Client: My target is small ribosomal subunit protein bS20 from an Omnitrophica bacterium: MPIKKSALKRMRSDKVRHQSNLSIKNDIKTRVKNLKGLILEKKADQARSALRDVISRLNKAAQKRVMHKNKASRTISRLTKAVSKSGTA

My starting design is a 72-residue minibinder: GEEGGPMSEADFQAYLAMMKVKDRLDRLLRKGKISKAEATRIFNRTMAKKPALSPSRRRSLTEFFNAVLADQ

Folding the sequences together gives this model.
Amino acid sequence: MPIKKSALKRMRSDKVRHQSNLSIKNDIKTRVKNLKGLILEKKADQARSALRDVISRLNKAAQKRVMHKNKASRTISRLTKAVSKSGTA
Amino acid sequence: GEEGGPMSEADFQAYLAMMKVKDRLDRLLRKGKISKAEATRIFNRTMAKKPALSPSRRRSLTEFFNAVLADQ
């Protein structure tokens, strides 16, 4: 079956969107790993700053439907509790 | 992308406070200790007391809370 020109355009657009979504997910994964490291090292001010950034990125990912809202919410809640337990500001 | 730069300190503190409220209401809903109507009333009243929250964070928290209600 021949592929219509509109289908080819959609296939290229889908590839770009998939790569963008992977980039967003990988960036969040890296920042979460860094935040967990800061918590383990008891660097409370840096952990709090990293948490602020991670929350912003998780909210954006959920709004763009790159990540499910429930997963973003659970991740934020877990990290927030971990930062709170690691230090009192 | 999303508008706005880094959270202000006030926005961040308000966001954290609302996340704790959402999680508490989720637990109470799962245990059957409050109704959906009561949980919604508590959530909205608490949100109104956090004027520092940016519009983006208010929308995000509301969407997260609505997902909790849909699971009940």

How does it sit?

Consultant: Nothing here was made or assayed; structures and binding effects are all predictions. The binder's first helix lies against a helical face of the target. Binder M7, F12, Y15, L16 and M19 cover a strip including target L51, R52, I55, I76 and T80. Binder E9 forms salt bridges with target R48 and R52, while binder K22 and D23 hydrogen-bond to target S73 and S77, respectively. F64 reaches in from the binder's third helix.

Client: Binder F64 rests on target A62, K69 and S73. Say whether F64Q raises binding.

Consultant: It doesn't; predicted binding falls. The mutant has no reliable pose, perhaps because polar glutamine cannot replace the ring's packing. The start remains our working design.

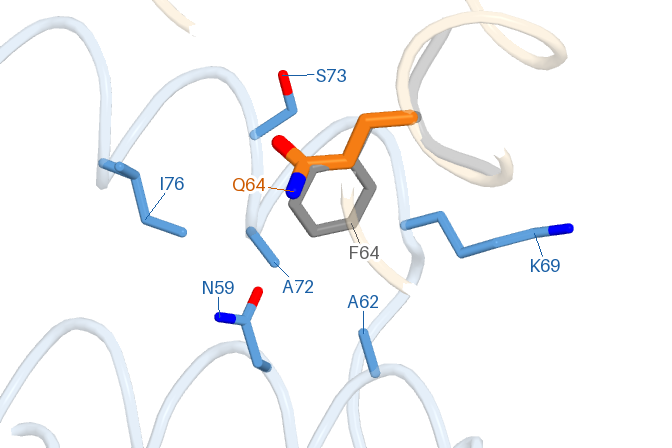
F64Q near target A62, K69 and S73, with the old side chain gray, the new one orange and target residues blue. Only one of the repeated predictions is pictured each time, with dashes for its possible hydrogen bonds; the description keeps to bonds found in a majority of the models.

Client: I only have budget for improvements. Does E2H, at a binder loop position with no lasting target contact, qualify?

Consultant: It doesn't; predicted binding is flat. Histidine finds no steady partner either.

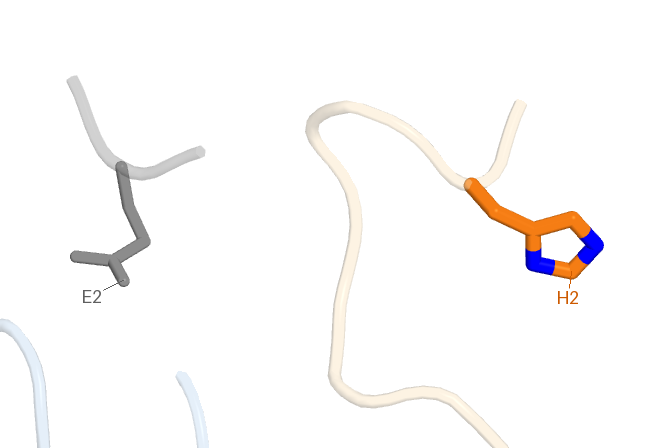
E2H, with no target residue close enough to show.

Client: Binder Y15 touches target I55 and I76 and hydrogen-bonds to N59. Does Y15L hold on as well?

Consultant: Yes, about as well in the prediction. Leucine meets target I55 and T80, and the binder shifts. Its E9 loses the bridge to target R52, but its F12 gains target V83 and S84, possibly compensating. We keep tyrosine.

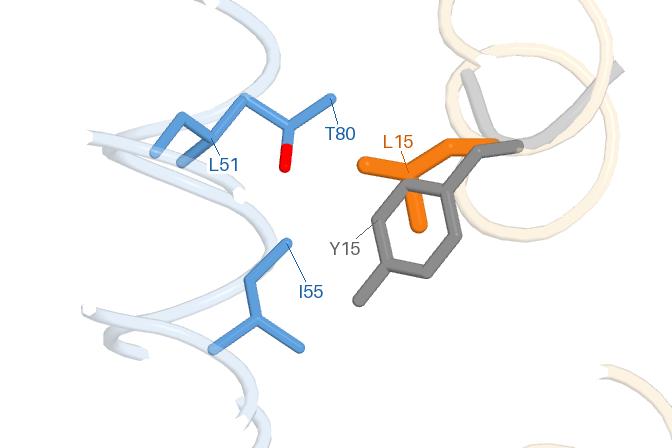
Y15L beside target L51, I55 and T80.

Client: Binder F12 nestles among target R48, L51, R52 and I55. Would F12Y help or hurt?

Consultant: Hurt, badly, by prediction. No dependable pose emerges. The added hydroxyl may lack room or a hydrogen-bond partner among those side-chain carbons.

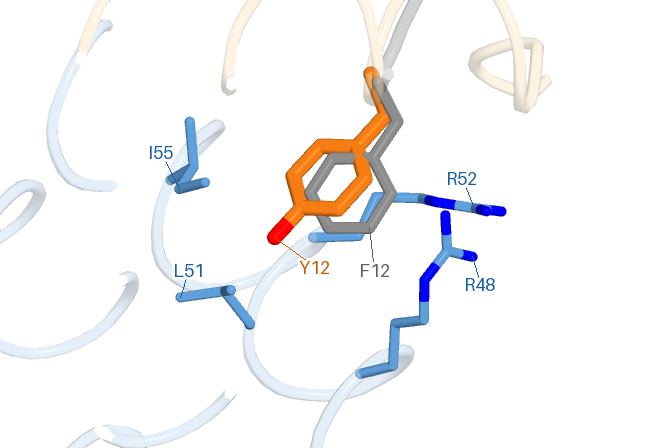
F12Y among target R48, L51, R52 and I55.

Client: Evaluate F64S, replacing the ring on target A62, K69 and S73, against the working design.

Consultant: It is predicted to underperform. Its placement is uncertain, and serine is probably too small and polar to cover that patch.

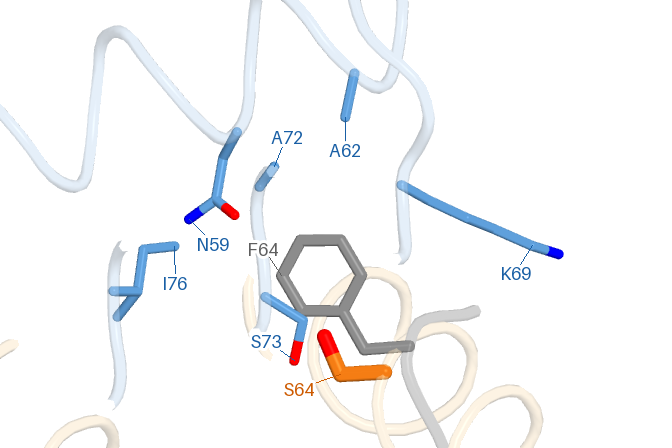
F64S near target A62, K69 and S73.

Client: Binder L16 leans on target T80. Say whether L16M raises binding.

Consultant: It doesn't; computed binding is level. Methionine touches the same threonine, apparently doing the same nonpolar job, so leucine stays.

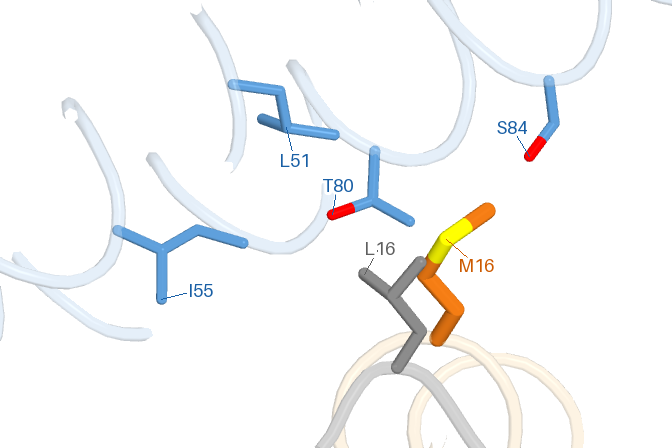
L16M near target L51, I55, T80 and S84.

Client: Binder K50 sits in a loop, without steady target contact. Does K50Q earn a place in my budget?

Consultant: It does; predicted binding rises sharply. Glutamine makes no steady contact either, so contacts don't explain it. Removing a positive charge might ease repulsion from this lysine- and arginine-rich target. K50Q enters the working design.

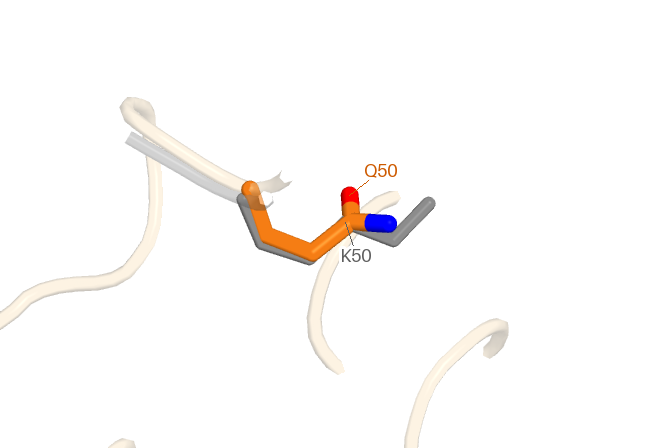
K50Q, with no target residue near enough to draw.

Client: Binder F64 now lies against target K69, A72, S73 and I76. Does the F64R mutant hold on as well?

Consultant: No, its predicted hold is much weaker, with no trustworthy pose. Arginine likely sacrifices ring packing while bringing positive charge beside target K69.

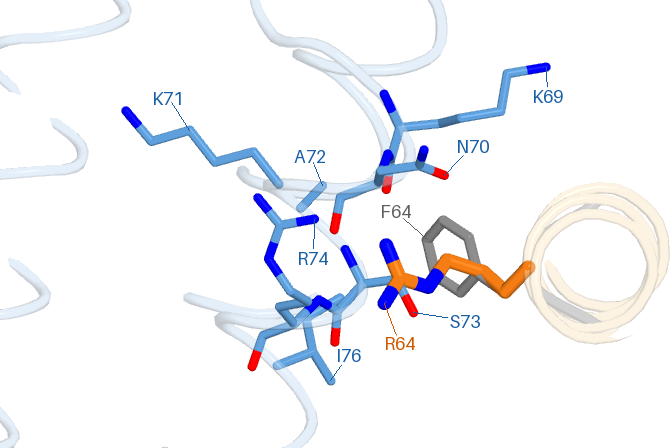
F64R near target K69, A72, S73 and I76.

Client: Would F64M, on that same patch, help or hurt?

Consultant: Hurt, with a large predicted loss. Methionine touches target S73 and S77 but leaves K69, A72 and I76, and binder Y15 and K22 lose their hydrogen bonds. Being hydrophobic seems insufficient without the flat ring.

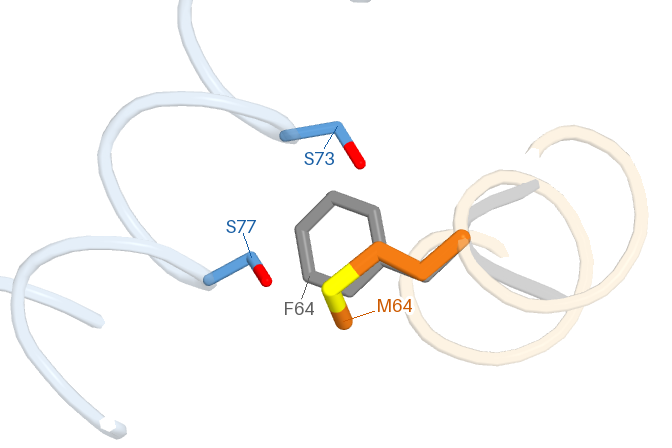
F64M beside target S73 and S77.

Client: Binder R57, in the third helix, only grazes target S56 and N59. Evaluate R57A.

Consultant: It is predicted to outperform the working design, so we keep it. Alanine has no steady contact, but binder S60 now settles against target N59. Shedding bulk or positive charge may ease that approach.

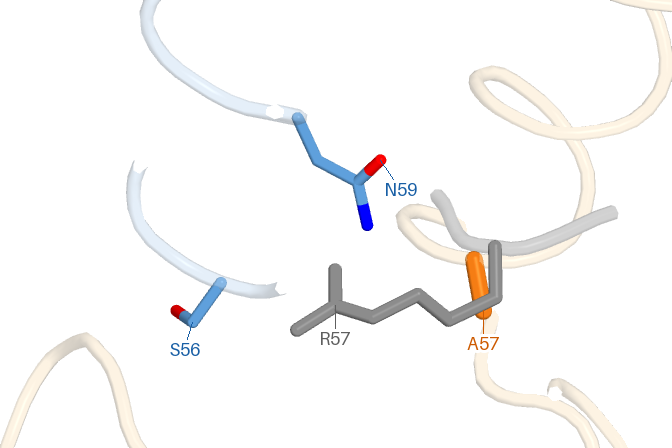
R57A near target S56 and N59.

Client: Binder D23 hydrogen-bonds to target S77. Say whether D23N raises binding.

Consultant: It doesn't; it greatly lowers predicted binding. Asparagine keeps that bond and touches target K81, but the bonds from binder Y15 to target N59 and binder K22 to target S73 disappear. Aspartate's negative charge probably matters on this positive surface.

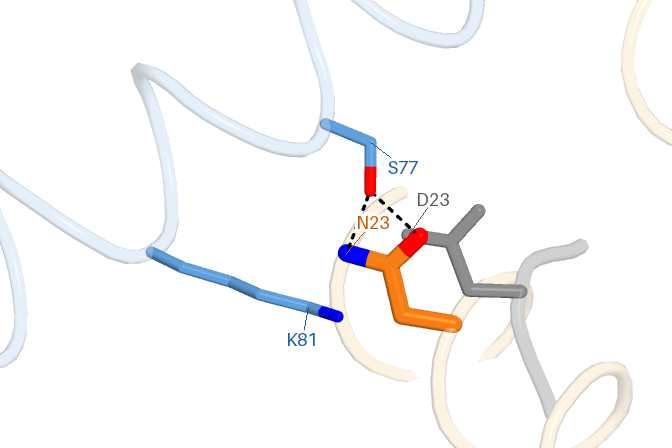
D23N beside target S77 and K81.

Client: Binder M19, in the first helix, now rests on target I76. Does M19W qualify for my budget?

Consultant: It qualifies; modelled binding goes up. Tryptophan keeps target I76, adds S73 and hydrogen-bonds to S77, while binder S60 trades packing on target N59 for a hydrogen bond. A broad ring bearing an NH plausibly suits this partly polar patch. The swap joins K50Q and R57A.

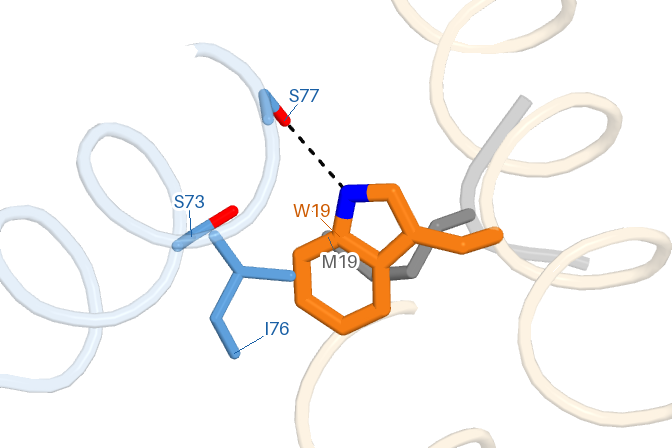
M19W beside target S73, I76 and S77.

Client: With that tryptophan present, binder F64 still covers target K69, A72, S73 and I76. Does F64R hold on as well here?

Consultant: No, it is again expected to hold far less well. No convincing pose appears, suggesting the tryptophan cannot make up for the missing phenylalanine.

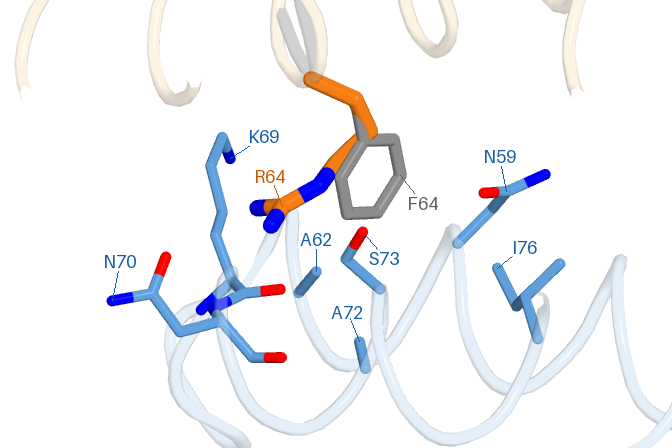
F64R near target A62, K69, A72, S73 and I76.

Client: Would swapping that same ring for asparagine, F64N, help or hurt?

Consultant: Hurt, severely, the predictions say. Asparagine merely brushes target S73 and S77, the pose moves, and binder W19 comes off target S73 and I76. The phenylalanine may help hold other contacts in register.

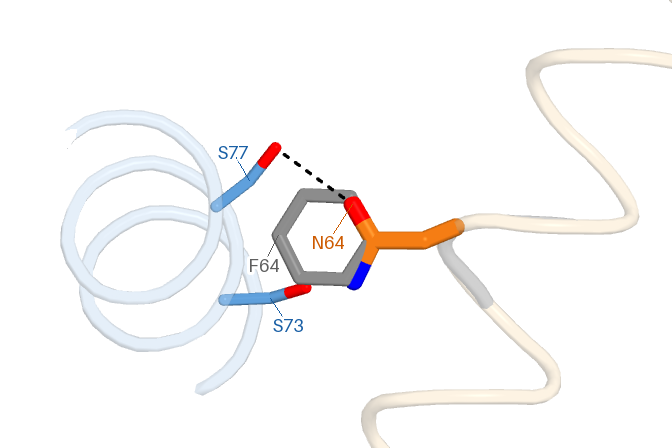
F64N near target S73 and S77.

Client: Binder S60, in the third helix, hydrogen-bonds to target N59. Evaluate S60N.

Consultant: It probably matches the working design in predicted binding. Asparagine bonds to the same partner, so either small polar residue seems adequate. Serine stays.

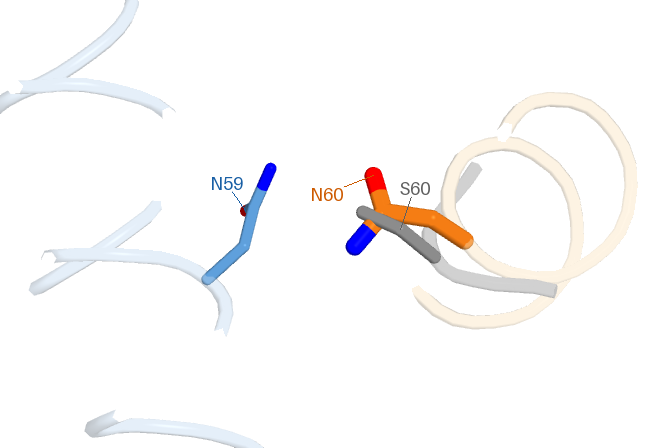
S60N beside target N59.

Client: Binder A37, in the second helix, has no stable target contact. Say whether A37K raises binding.

Consultant: It doesn't; expected binding is flat. Lysine likewise fails to engage the target.

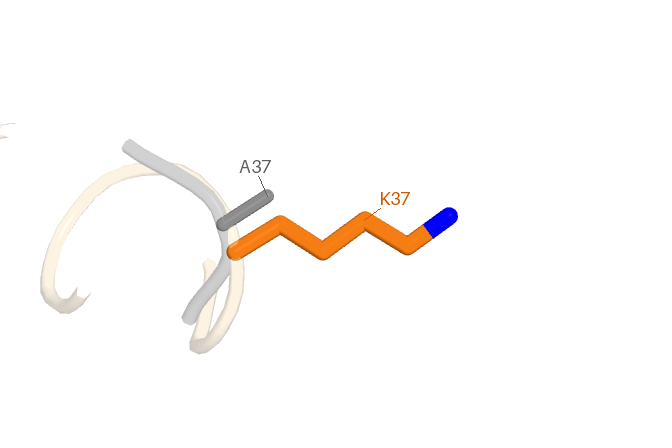
A37K, with no target residue within drawing range.

Client: Its neighbour E38 also lacks a steady target partner. Does E38K make my budget?

Consultant: It doesn't; computed binding is about the same. Lysine gains no contact, and even a charge reversal seems tolerated this far from the target.

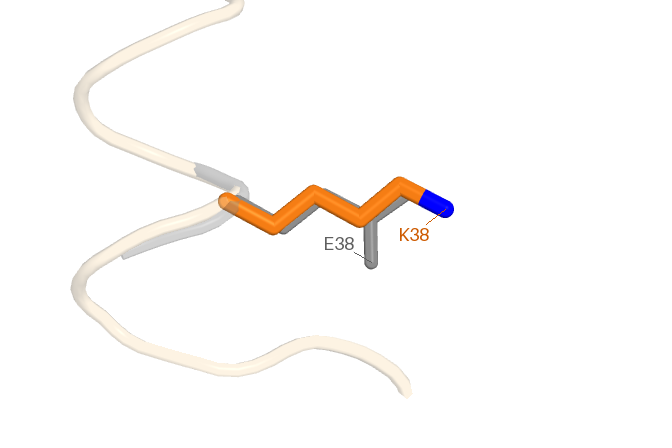
E38K, with no target residue close enough to appear.

Client: Binder T46, on that helix, is also off the interface. Does T46S hold on as well?

Consultant: Yes, just as well, as modelled. Serine stays off it too, so the lost methyl presumably offered the target nothing.

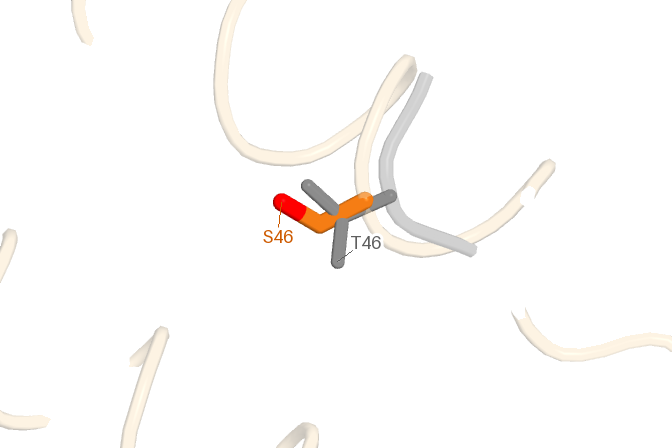
T46S, with no target residue near enough to include.

Client: Binder R45, next door, makes no lasting target contact. Would R45K help or hurt?

Consultant: Neither, really, by prediction. Lysine preserves the charge and also has no target partner.

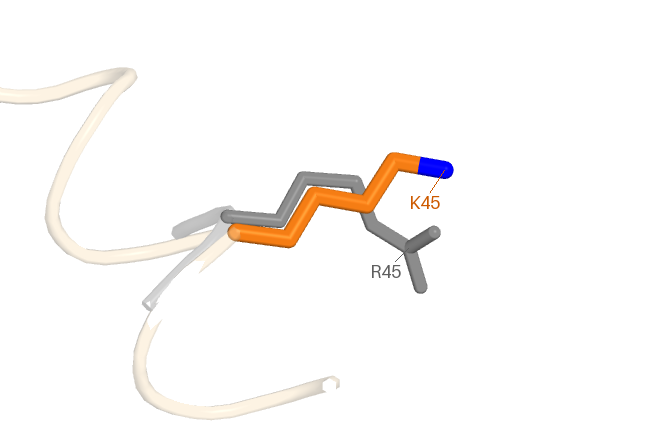
R45K, with no target residue close enough to display.

Client: Which design comes out best?

Consultant: The one carrying M19W, K50Q and R57A: GEEGGPMSEADFQAYLAMWKVKDRLDRLLRKGKISKAEATRIFNRTMAKQPALSPSARRSLTEFFNAVLADQ

It is predicted to bind far better than the start, with a confidently modelled interface.

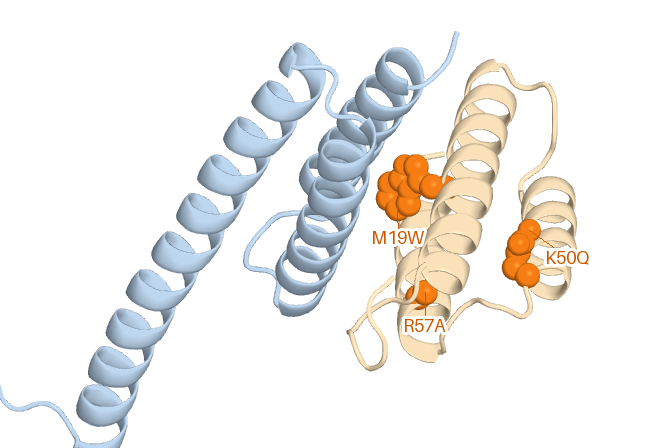
The final complex, target pale blue and binder pale orange, with side chains that differ from the start as orange spheres.

Client: So what does this target want from a binder?

Consultant: The predictions favor aromatic anchors: binder F12 against target R48, L51 and R52; binder W19 across target S73, I76 and S77; and binder F64 on target K69, A72, S73 and I76. Binder positions 15 and 16 are more forgiving, accepting leucine and methionine, respectively.

Around those anchors, they favor aspartate at binder 23 and a small hydrogen-bonding residue at binder 60. Binder E9 pairs with target R48 and R52, binder E63 with target K69, and binder K22 with target S73, though no swap isolates their worth. They also favor removing the positive side chains at binder 50 and 57, although adding lysine at 37 or 38 makes little difference, so any charge effect seems to depend on location.

They argue against adding a hydroxyl to binder F12, neutralizing binder D23, or trading binder F64 for a polar, positive or flexible side chain.